# Side-chain preferences of a minibinder against an archaeal phosphoribosyltransferase domain

The surface covered by the binder is formed by several helices, neighbouring strands and their connecting loops, and it mixes nonpolar side chains with charged ones. It belongs to a phosphoribosyltransferase domain-containing protein from unclassified Candidatus Bathyarchaeota. The binder is a 64-residue miniprotein that meets it with two helices. All structures and binding outcomes described here are computed, and none is measured.

Target sequence: MKIVEWDEYTTLLDKLNESIQLRSFDGIVAIGRGGCIIGAFLASKLGLPTFYPVFVRHVGRGNNVRIVAHDTISSFMNTLAQTEFLQGNFLVVDDWLCEGRAMEFILDRMPKGASVTTMVMFNRKGSEFKPDYVGEYLEEEEREIMFPYDALG

Starting binder: NEKELARTPMRAASSMMEATSKGIAATEEKRARDGNPEDDLALKYLREDKAFARRMYDEFKPYA

Predicted starting complex, target first:
Amino acid sequence: MKIVEWDEYTTLLDKLNESIQLRSFDGIVAIGRGGCIIGAFLASKLGLPTFYPVFVRHVGRGNNVRIVAHDTISSFMNTLAQTEFLQGNFLVVDDWLCEGRAMEFILDRMPKGASVTTMVMFNRKGSEFKPDYVGEYLEEEEREIMFPYDALG
Amino acid sequence: NEKELARTPMRAASSMMEATSKGIAATEEKRARDGNPEDDLALKYLREDKAFARRMYDEFKPYA
């Protein structure tokens, strides 16, 4: 288990921000819970008025893992339709990508006309999904990270 | 810079509370119509995520 304290966390936030300084995005989709701090930080650095939290949960174990999605994804899609941002350029962020199930679930539901860039703070080297931007790679045996905000429950 | 470090989690928490509140309201309406057990599980997770966001907001507010 990797333990991440706030000082390492903030260093990695700065690194992620630096990696995209030459890019522009119309919006940020943040996979909660932990992606939302990254999303808020980057929205501020990019001058975006807000970001779009989405929440998914993994339920079950082994080969019977499923995603429980809720209406935050539907609310996000309704917002895009109302603003006509269906062909926008989006950054999708998460804190930890071990296997990529949550990321793939969200990407499958992004508007078909949208351009999507993916970013994670930590990525397991053995993952089949390959994000566009990664803060730090962990060895393929690493399966768990304790983030500093995990103490909040 | 220290105020920015505290304000970032507060901004995240505010957006999370808004998103989860909307999700809870929509899921409660859906559950009332069709009674799907998946909606009960979704509500449980949304309420947990909203409570987490409230704790995060409260944790960092004194430092902003």
């Amino acid at each position: 288990m990797k333990i991440v304290e706030w000082d390492e966390y903030t260093t990695l936030l700065d690194k992620l921000n630096e990696s995209i300084q030459l890019r522009s995005f119309d919006g940020i989709v943040a996979i909660g819970r932990g992606g939302c701090i990254i999303g808020a930080f980057l929205a501020s650095k990019l001058g975006l008025p807000t970001f779009y939290p989405v929440f998914v949960r993994h339920v079950g174990r082994g080969n019977n893992v499923r995603i429980v999605a809720h209406d935050t994804i539907s609310s996000f899609m309704n917002t895009l339709a109302q603003t006509e941002f269906l062909q926008g350029n989006f950054l999708v962020v998460d804190d930890w990508l071990c296997e990529g199930r949550a990321m793939e679930f969200i990407l499958d539901r992004m508007p078909k006309g949208a351009s999507v860039t993916t970013m994670v703070m930590f990525n397991r080297k053995g993952s089949e999904f390959k994000p566009d931007y990664v803060g730090e790679y962990l060895e393929e045996e690493e399966r768990e990270i304790m983030f500093p905000y995990d103490a909040l429950g | 810079n220290e105020k920015e470090l505290a304000r970032t989690p507060m901004r995240a928490a505010s957006s999370m509370m808004e998103a989860t509140s909307k999700g809870i309201a929509a899921t409660e309406e859906k559950r009332a119509r069709d009674g799907n057990p998946e909606d009960d599980l979704a509500l449980k997770y949304l309420r947990e995520d909203k409570a987490f966001a409230r704790r995060m907001y409260d944790e960092f507010k004194p430092y902003a």

Each trial changes two binder residues in the current lead, initially the starting design. Changes are carried forward only when the variant is predicted to bind better.

## 1. Ala12→Met and Thr20→Ser

In the first helix, Ala12 rests against target Cys36 and Ile37, and Thr20 against target Phe55. Predicted affinity is much lower with these changes, and the variant cannot be placed reliably. Methionine may crowd the target's helix, while serine lacks a methyl group that could cover Phe55.

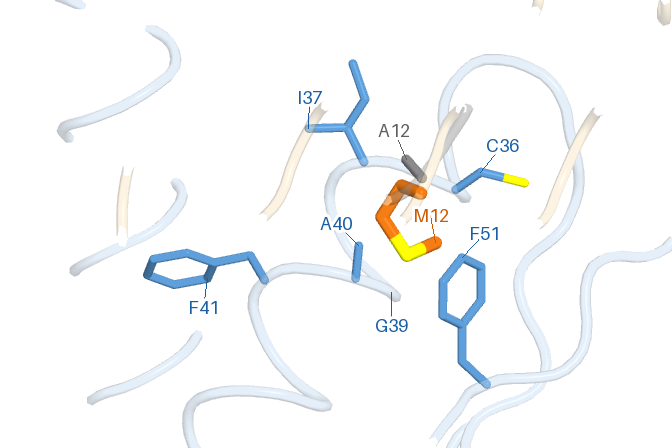
Ala12→Met overlaid on the earlier pose near Cys36, Ile37 and Ala40, with the old side chain gray, the new orange and target residues blue. Dashes in these pictures mark polar contacts in a single prediction; the discussion ignores those that don't recur across predictions.

## 2. Leu41→Ile and Phe60→Leu

In the second helix, Leu41 grazes target Val59, Arg66 and Val68, while Phe60 lies against target Trp6. The variant is expected to be a much weaker binder. Ile41 remains marginal, but Leu60 finds no stable partner, suggesting that the aromatic contact matters. Binder Glu48 also loses its salt bridge to target Arg57.

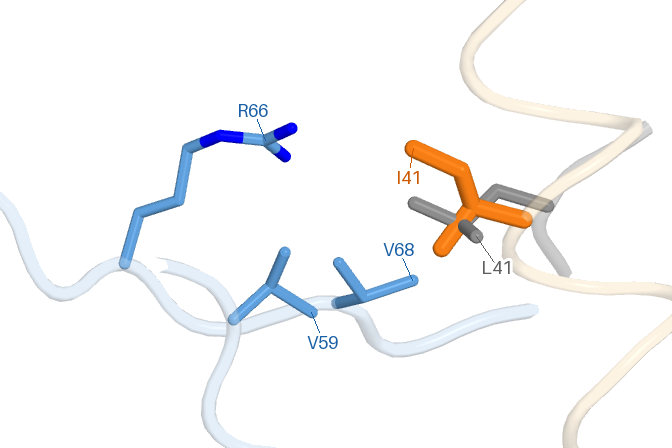
Leu41→Ile beside target Val59, Arg66 and Val68.

## 3. Ala12→Ser and Phe52→Ala

Ala12 touches target Cys36 and Ile37, and Phe52, in the second helix, sits among target Arg33, Tyr149 and Leu152. Predicted binding is greatly reduced, with no dependable model of the complex. Removing the ring probably leaves a cavity, and serine brings a hydroxyl to a largely nonpolar spot.

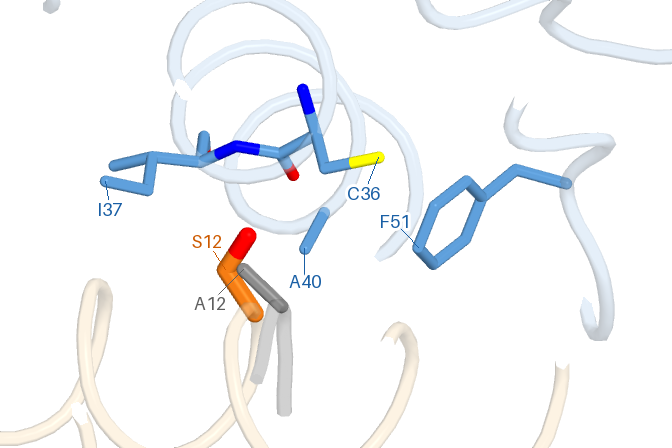
Ala12→Ser near target Cys36, Ile37, Ala40 and Phe51.

## 4. Ala12→Pro and Glu38→Leu

Here the change at Ala12, beside target Cys36 and Ile37, accompanies one at Glu38, which pairs with target Arg66 from the second helix. The variant is predicted to bind far worse, and its placement is uncertain. Proline may distort the first helix, and leucine cannot form the salt bridge.

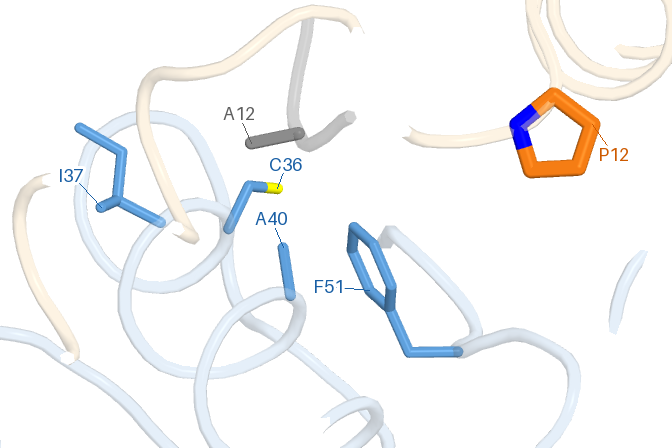
Ala12→Pro overlaid on the earlier pose near target Cys36, Ile37 and Ala40.

## 5. Arg11→Glu and Ala12→Gly

Arg11 skims target Ala40, Ser44 and Phe51, next to Ala12's contact with Cys36 and Ile37. Predicted affinity is much lower. Glu11 only brushes Ala40, and Gly12 is loosely against Cys36 and Ala40. New contacts elsewhere evidently do not compensate. Glycine may both underfill the site and loosen the helix, although the charge reversal could contribute.

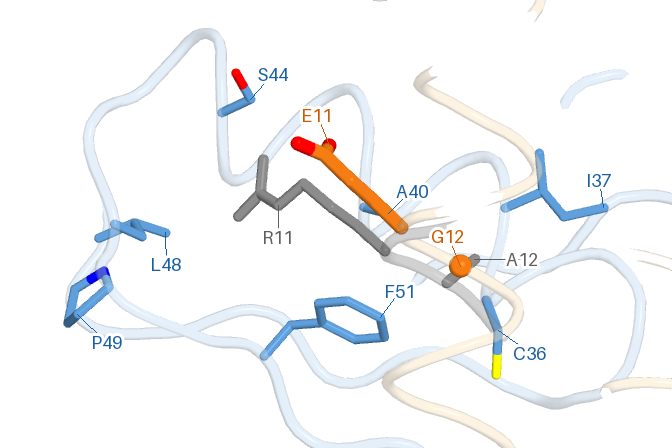
Ala12→Gly and Arg11→Glu near target Cys36, Ile37, Ala40 and Ser44.

## 6. Ala19→His and Arg55→Ala

Ala19, in the first helix, meets target Pro53. Arg55, in the second, hydrogen-bonds to the backbone of target Leu152 despite lying near the like-charged Arg33. A much weaker binder is expected. His19 keeps the Pro53 contact, whereas Ala55 scarcely reaches Leu152. The lost hydrogen bond is a plausible cost, as is histidine's bulk.

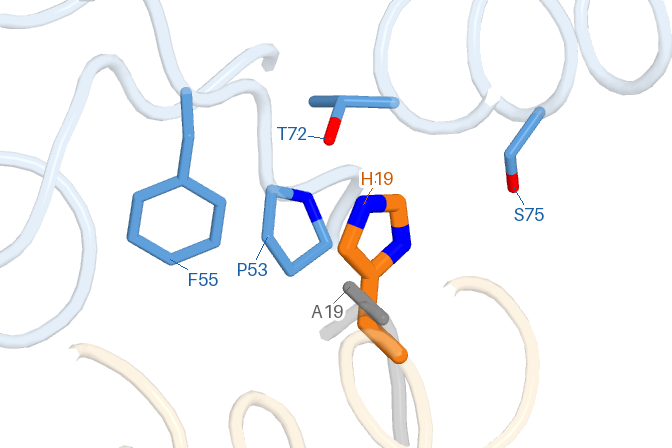
Ala19→His beside target Pro53, Phe55 and Thr72.

## 7. Arg11→Leu and Met56→Ile

Arg11 lightly contacts target Ala40, Ser44 and Phe51, while Met56 extends from the second helix to target Ile37 and Leu152. Predicted binding is sharply reduced. Leu11 settles against Ala40, but Ile56 makes only glancing contacts, and binder Phe52 loses Leu152. Isoleucine branches close to the backbone, which may be the wrong shape here.

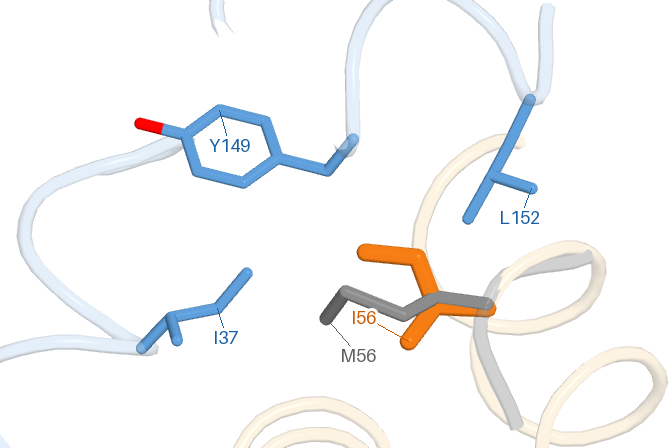
Met56→Ile near target Ile37, Tyr149 and Leu152.

## 8. Met16→Val and Ala42→Phe

Met16, in the first helix, spans target Arg33, Cys36 and Phe55; Ala42, in the second, adjoins target His70. The variant is predicted to bind far worse and has no well-defined position on the target. Valine is probably too short to replace methionine, and phenylalanine may collide with His70.

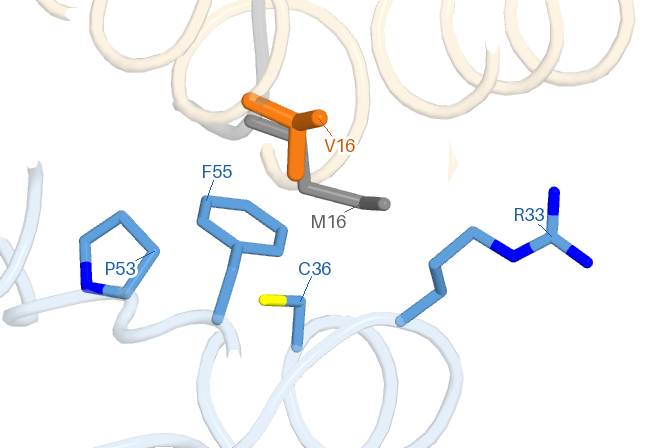
Met16→Val among target Arg33, Cys36, Pro53 and Phe55.

## 9. Leu5→Glu and Ala12→Gln

Leu5, early in the first helix, touches target Thr10, and Ala12 faces target Cys36 and Ile37. Predicted affinity is far lower, and no reliable complex emerges. Both changes put polar groups into nonpolar contacts, and glutamine may also exceed the space at position 12.

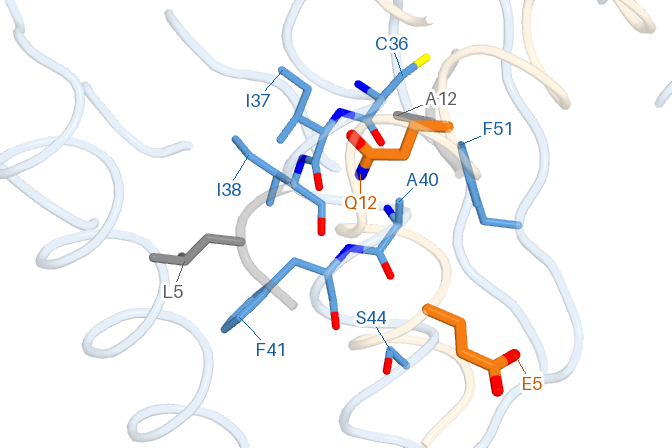
Ala12→Gln and Leu5→Glu overlaid on the earlier pose, with target Cys36, Ile37, Ala40 and Phe41.

## 10. Asp49→Thr and Phe60→Pro

Asp49, in the second helix, forms a salt bridge with target Arg57 and touches Arg33 and Phe55. Phe60 contacts target Trp6. This pair is expected to give a much weaker binder, whose position remains unresolved. Threonine removes a charge between two arginines, while proline removes the ring and may disrupt the helix.

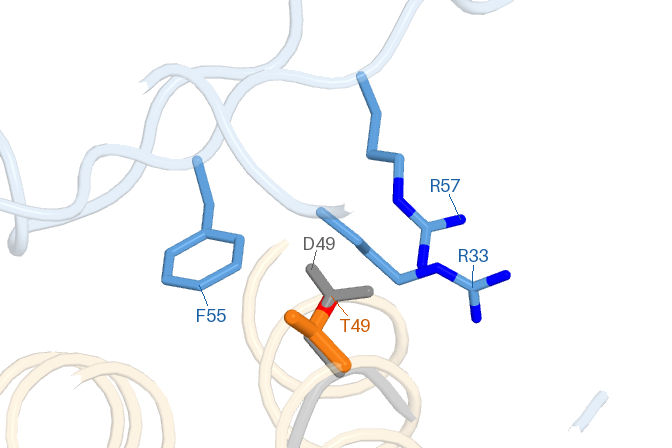
Asp49→Thr overlaid on the earlier pose near target Arg33, Phe55 and Arg57.

## 11. Leu5→Val and Ala19→Ile

Leu5 lies against target Thr10, and Ala19 against target Pro53. The variant is predicted to bind worse. Val5 has no consistent contact, while Ile19 reaches target Phe55 and Thr72 as well as Pro53. The shorter reach at position 5 may outweigh this gain, or isoleucine may fit poorly.

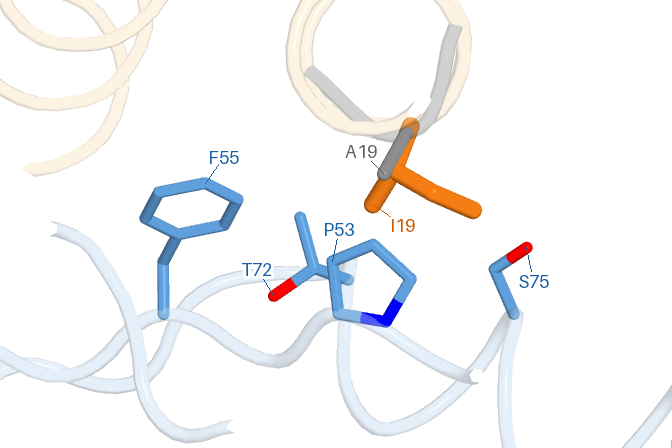
Ala19→Ile beside target Pro53, Phe55 and Thr72.

## 12. Asp49→Tyr and Phe52→Trp

Asp49 pairs with target Arg57 beside Arg33 and Phe55, and Phe52 contacts target Arg33, Tyr149 and Leu152. Predicted binding is greatly reduced. Both new rings retain the packing partners, but the salt bridge disappears. As in trial 10, losing the acid is a likely cost, though tryptophan may also be oversized.

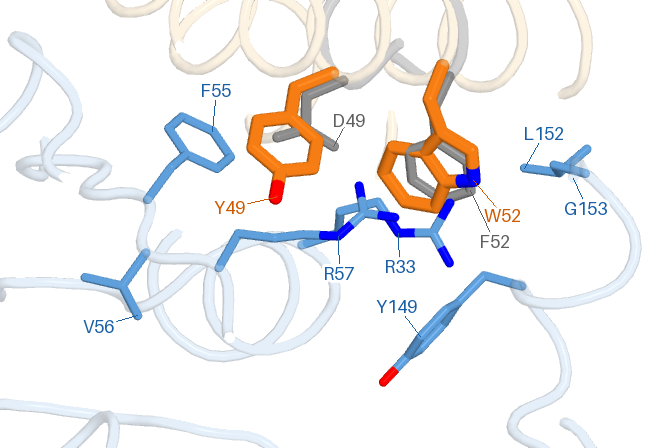
Phe52→Trp and Asp49→Tyr near target Arg33, Phe55, Arg57, Tyr149 and Leu152.

## 13. Ala19→Gln and Met56→Tyr

Ala19 adjoins target Pro53, and Met56 meets target Ile37 and Leu152. Predicted affinity is much lower. Gln19 adds a hydrogen bond to the Pro53 backbone and a contact with target Phe55, and Tyr56 keeps both partners. However, binder Ala12 loses Cys36 and Ile37, and Met16 loses Arg33, suggesting that the added bulk displaces the first helix.

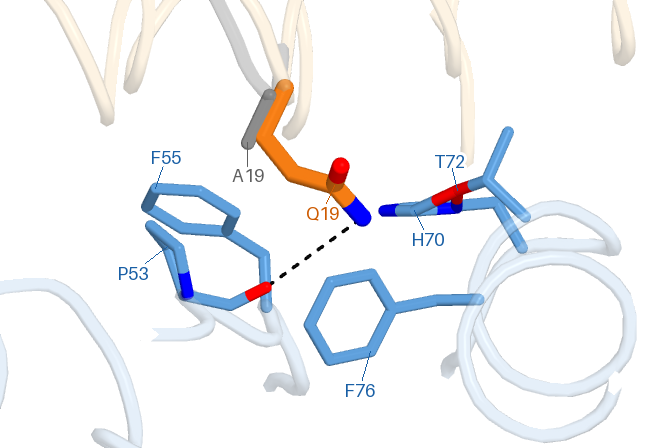
Ala19→Gln near target Pro53, Phe55 and Thr72.

## 14. Ser15→Ala and Met56→Leu

Ser15, in the first helix, faces target Phe51, while Met56 rests on target Ile37 and Leu152. The variant is expected to be a stronger binder and becomes the current lead. Both positions keep their partners. Binder Arg11 now lies against target Ala40 and hydrogen-bonds to Ser44 and the Leu48 backbone, although binder Asp49 loses its packing against Arg33. Alanine plausibly suits the helix and the aromatic face, and leucine may fill its site with less flexibility than methionine. Their contributions cannot be separated.

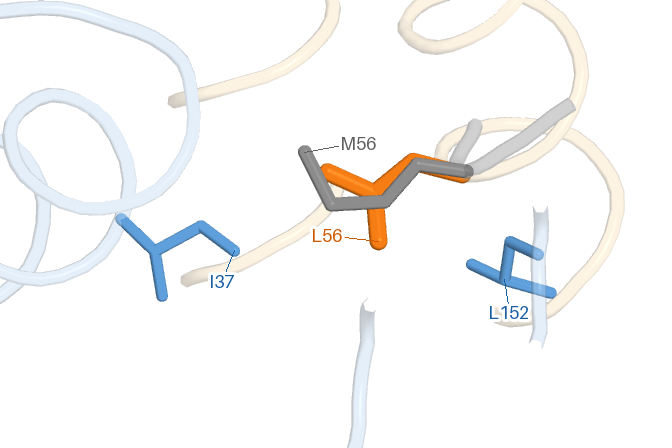
Met56→Leu beside target Ile37 and Leu152.

## 15. Gly23→Leu and Asp39→His

Gly23, in the first helix, grazes target Asp71 and Thr72; Asp39, in the second, has no stable partner. Predicted binding is essentially unchanged, so neither change is kept. Leu23 covers target Phe55, Asp71 and Thr72, binder Lys30 pairs with Asp71, and His39 stays unengaged. These gains may be offset as binder Ala26 loses Asp71, and Ala42 and Tyr45 lose contacts with target His70.

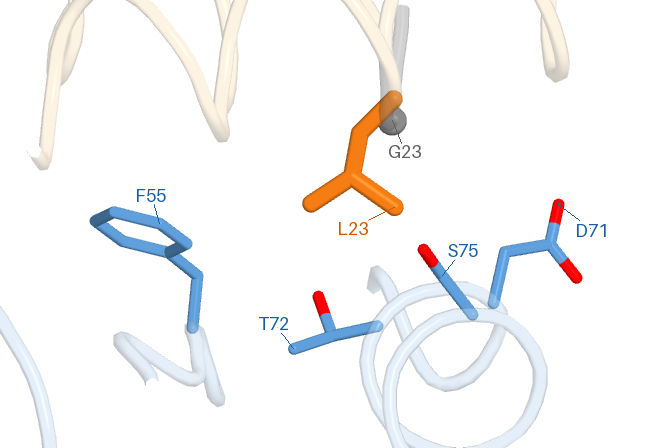
Gly23→Leu near target Phe55, Asp71, Thr72 and Ser75.

## 16. Leu56→Arg and Glu59→Gln

Leu56 touches target Ile37 and Leu152, and Glu59, one turn along, also touches Leu152. The variant is predicted to bind much worse. Arg56 merely brushes target Tyr149, Gln59 disengages, and several hydrogen bonds elsewhere disappear. A charged side chain is probably ill suited to this aliphatic patch.

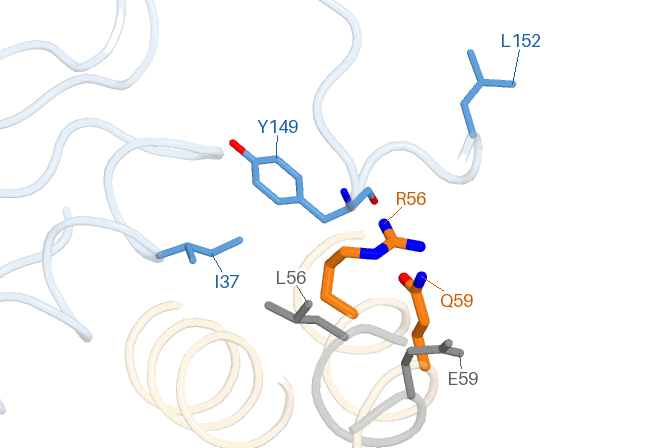
Leu56→Arg and Glu59→Gln near target Ile37, Tyr149 and Leu152.

## 17. Ala15→Trp and Arg55→Gln

Ala15 sits against target Phe51, and Arg55 hydrogen-bonds to the backbone of target Leu152 and Gly153. Predicted affinity is far lower. Trp15 adds target Thr50, but binder Arg11 loses its bonds to the backbone of target Leu48 and Pro49, and Gln55 retains only faint contacts. Tryptophan may crowd that loop, while glutamine probably lacks arginine's reach.

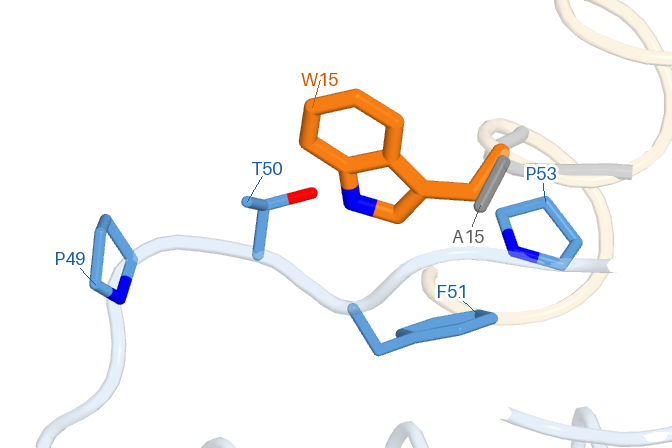
Ala15→Trp beside target Pro49, Thr50, Phe51 and Pro53.

## 18. Phe52→His and Phe60→Tyr

Phe52 lies among target Arg33, Tyr149 and Leu152, and Phe60 against target Trp6. Predicted binding is markedly reduced. Tyr60 keeps Trp6, but His52 only skims Arg33, and binder Arg11 loses several contacts. The smaller, more polar ring probably fills the site poorly, although a cost from tyrosine cannot be excluded.

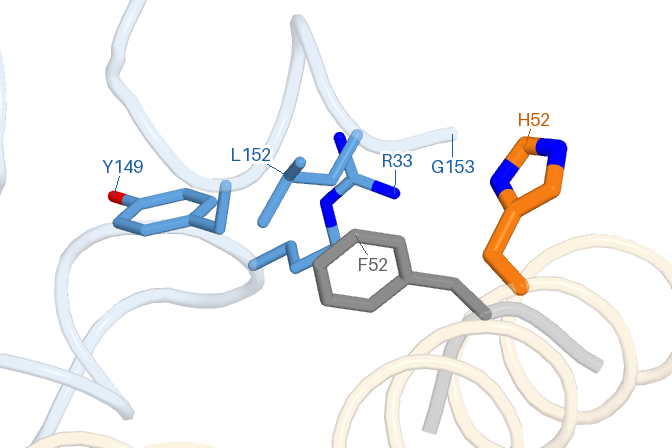
Phe52→His near target Arg33, Tyr149 and Leu152.

## 19. Pro9→Leu and Gly23→Leu

Pro9, in the first helix, has no consistent target contact, and Gly23 grazes target Asp71 and Thr72. Predicted binding is improved, and both changes are kept. Leu9 meets target Trp6 and Ile37, while Leu23 covers Phe55, Asp71, Thr72 and Ser75. Binder Leu5 gains contacts with Trp6 and Thr10, though the losses seen in trial 15 recur. Leucine probably adds buried surface and steadies the helix. The contrast with trial 15 points towards Leu9, but neither change is tested alone.

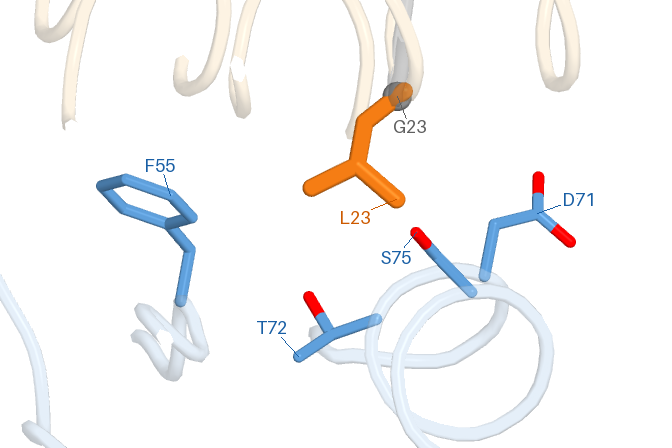
Gly23→Leu among target Phe55, Asp71, Thr72 and Ser75.

## The final design and what the target favors

The best design carries Pro9→Leu, Ser15→Ala, Gly23→Leu and Met56→Leu. It is predicted to bind far better than the starting design, with a confidently modelled interface.

Final binder: NEKELARTLMRAASAMMEATSKLIAATEEKRARDGNPEDDLALKYLREDKAFARRLYDEFKPYA

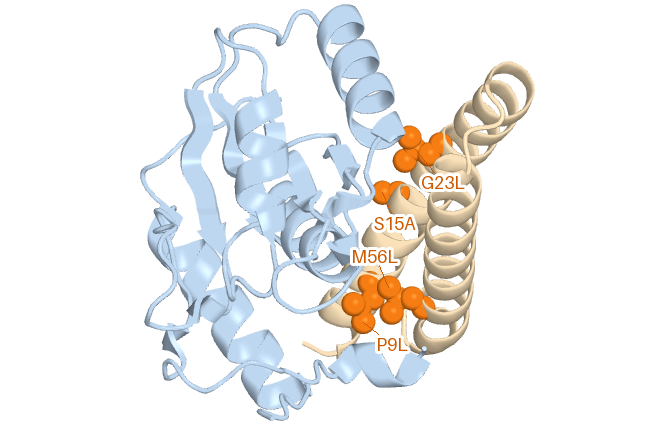
The final complex, with the target pale blue, the binder pale orange and side chains that differ from the start as orange spheres.

Because all changes come in pairs, preferences at single positions are inferences. Along the first helix, the predictions favor alanine at binder positions 12, 15 and 19, facing target Ile37, Phe51 and Pro53. Longer nonpolar side chains suit the positions around them: leucine at 5 and 9 near target Trp6, and methionine at 16 and leucine at 23 against Phe55.

Along the second helix, they favor phenylalanine at 52 and 60 and leucine at 56, covering target Tyr149, Leu152, Trp6 and Ile37. Acids at 38, 48 and 49 complement target Arg66, Arg57 and Arg33, and arginines at 11 and 55 bond to the target's backbone.

The predictions argue against enlarging the three alanines, putting glycine or proline at 12, removing the charge at 49 or 55, and replacing Phe52. At 56, they disfavor isoleucine, aromatic bulk and positive charge. Extra contacts appear useful only where they leave this close fit intact.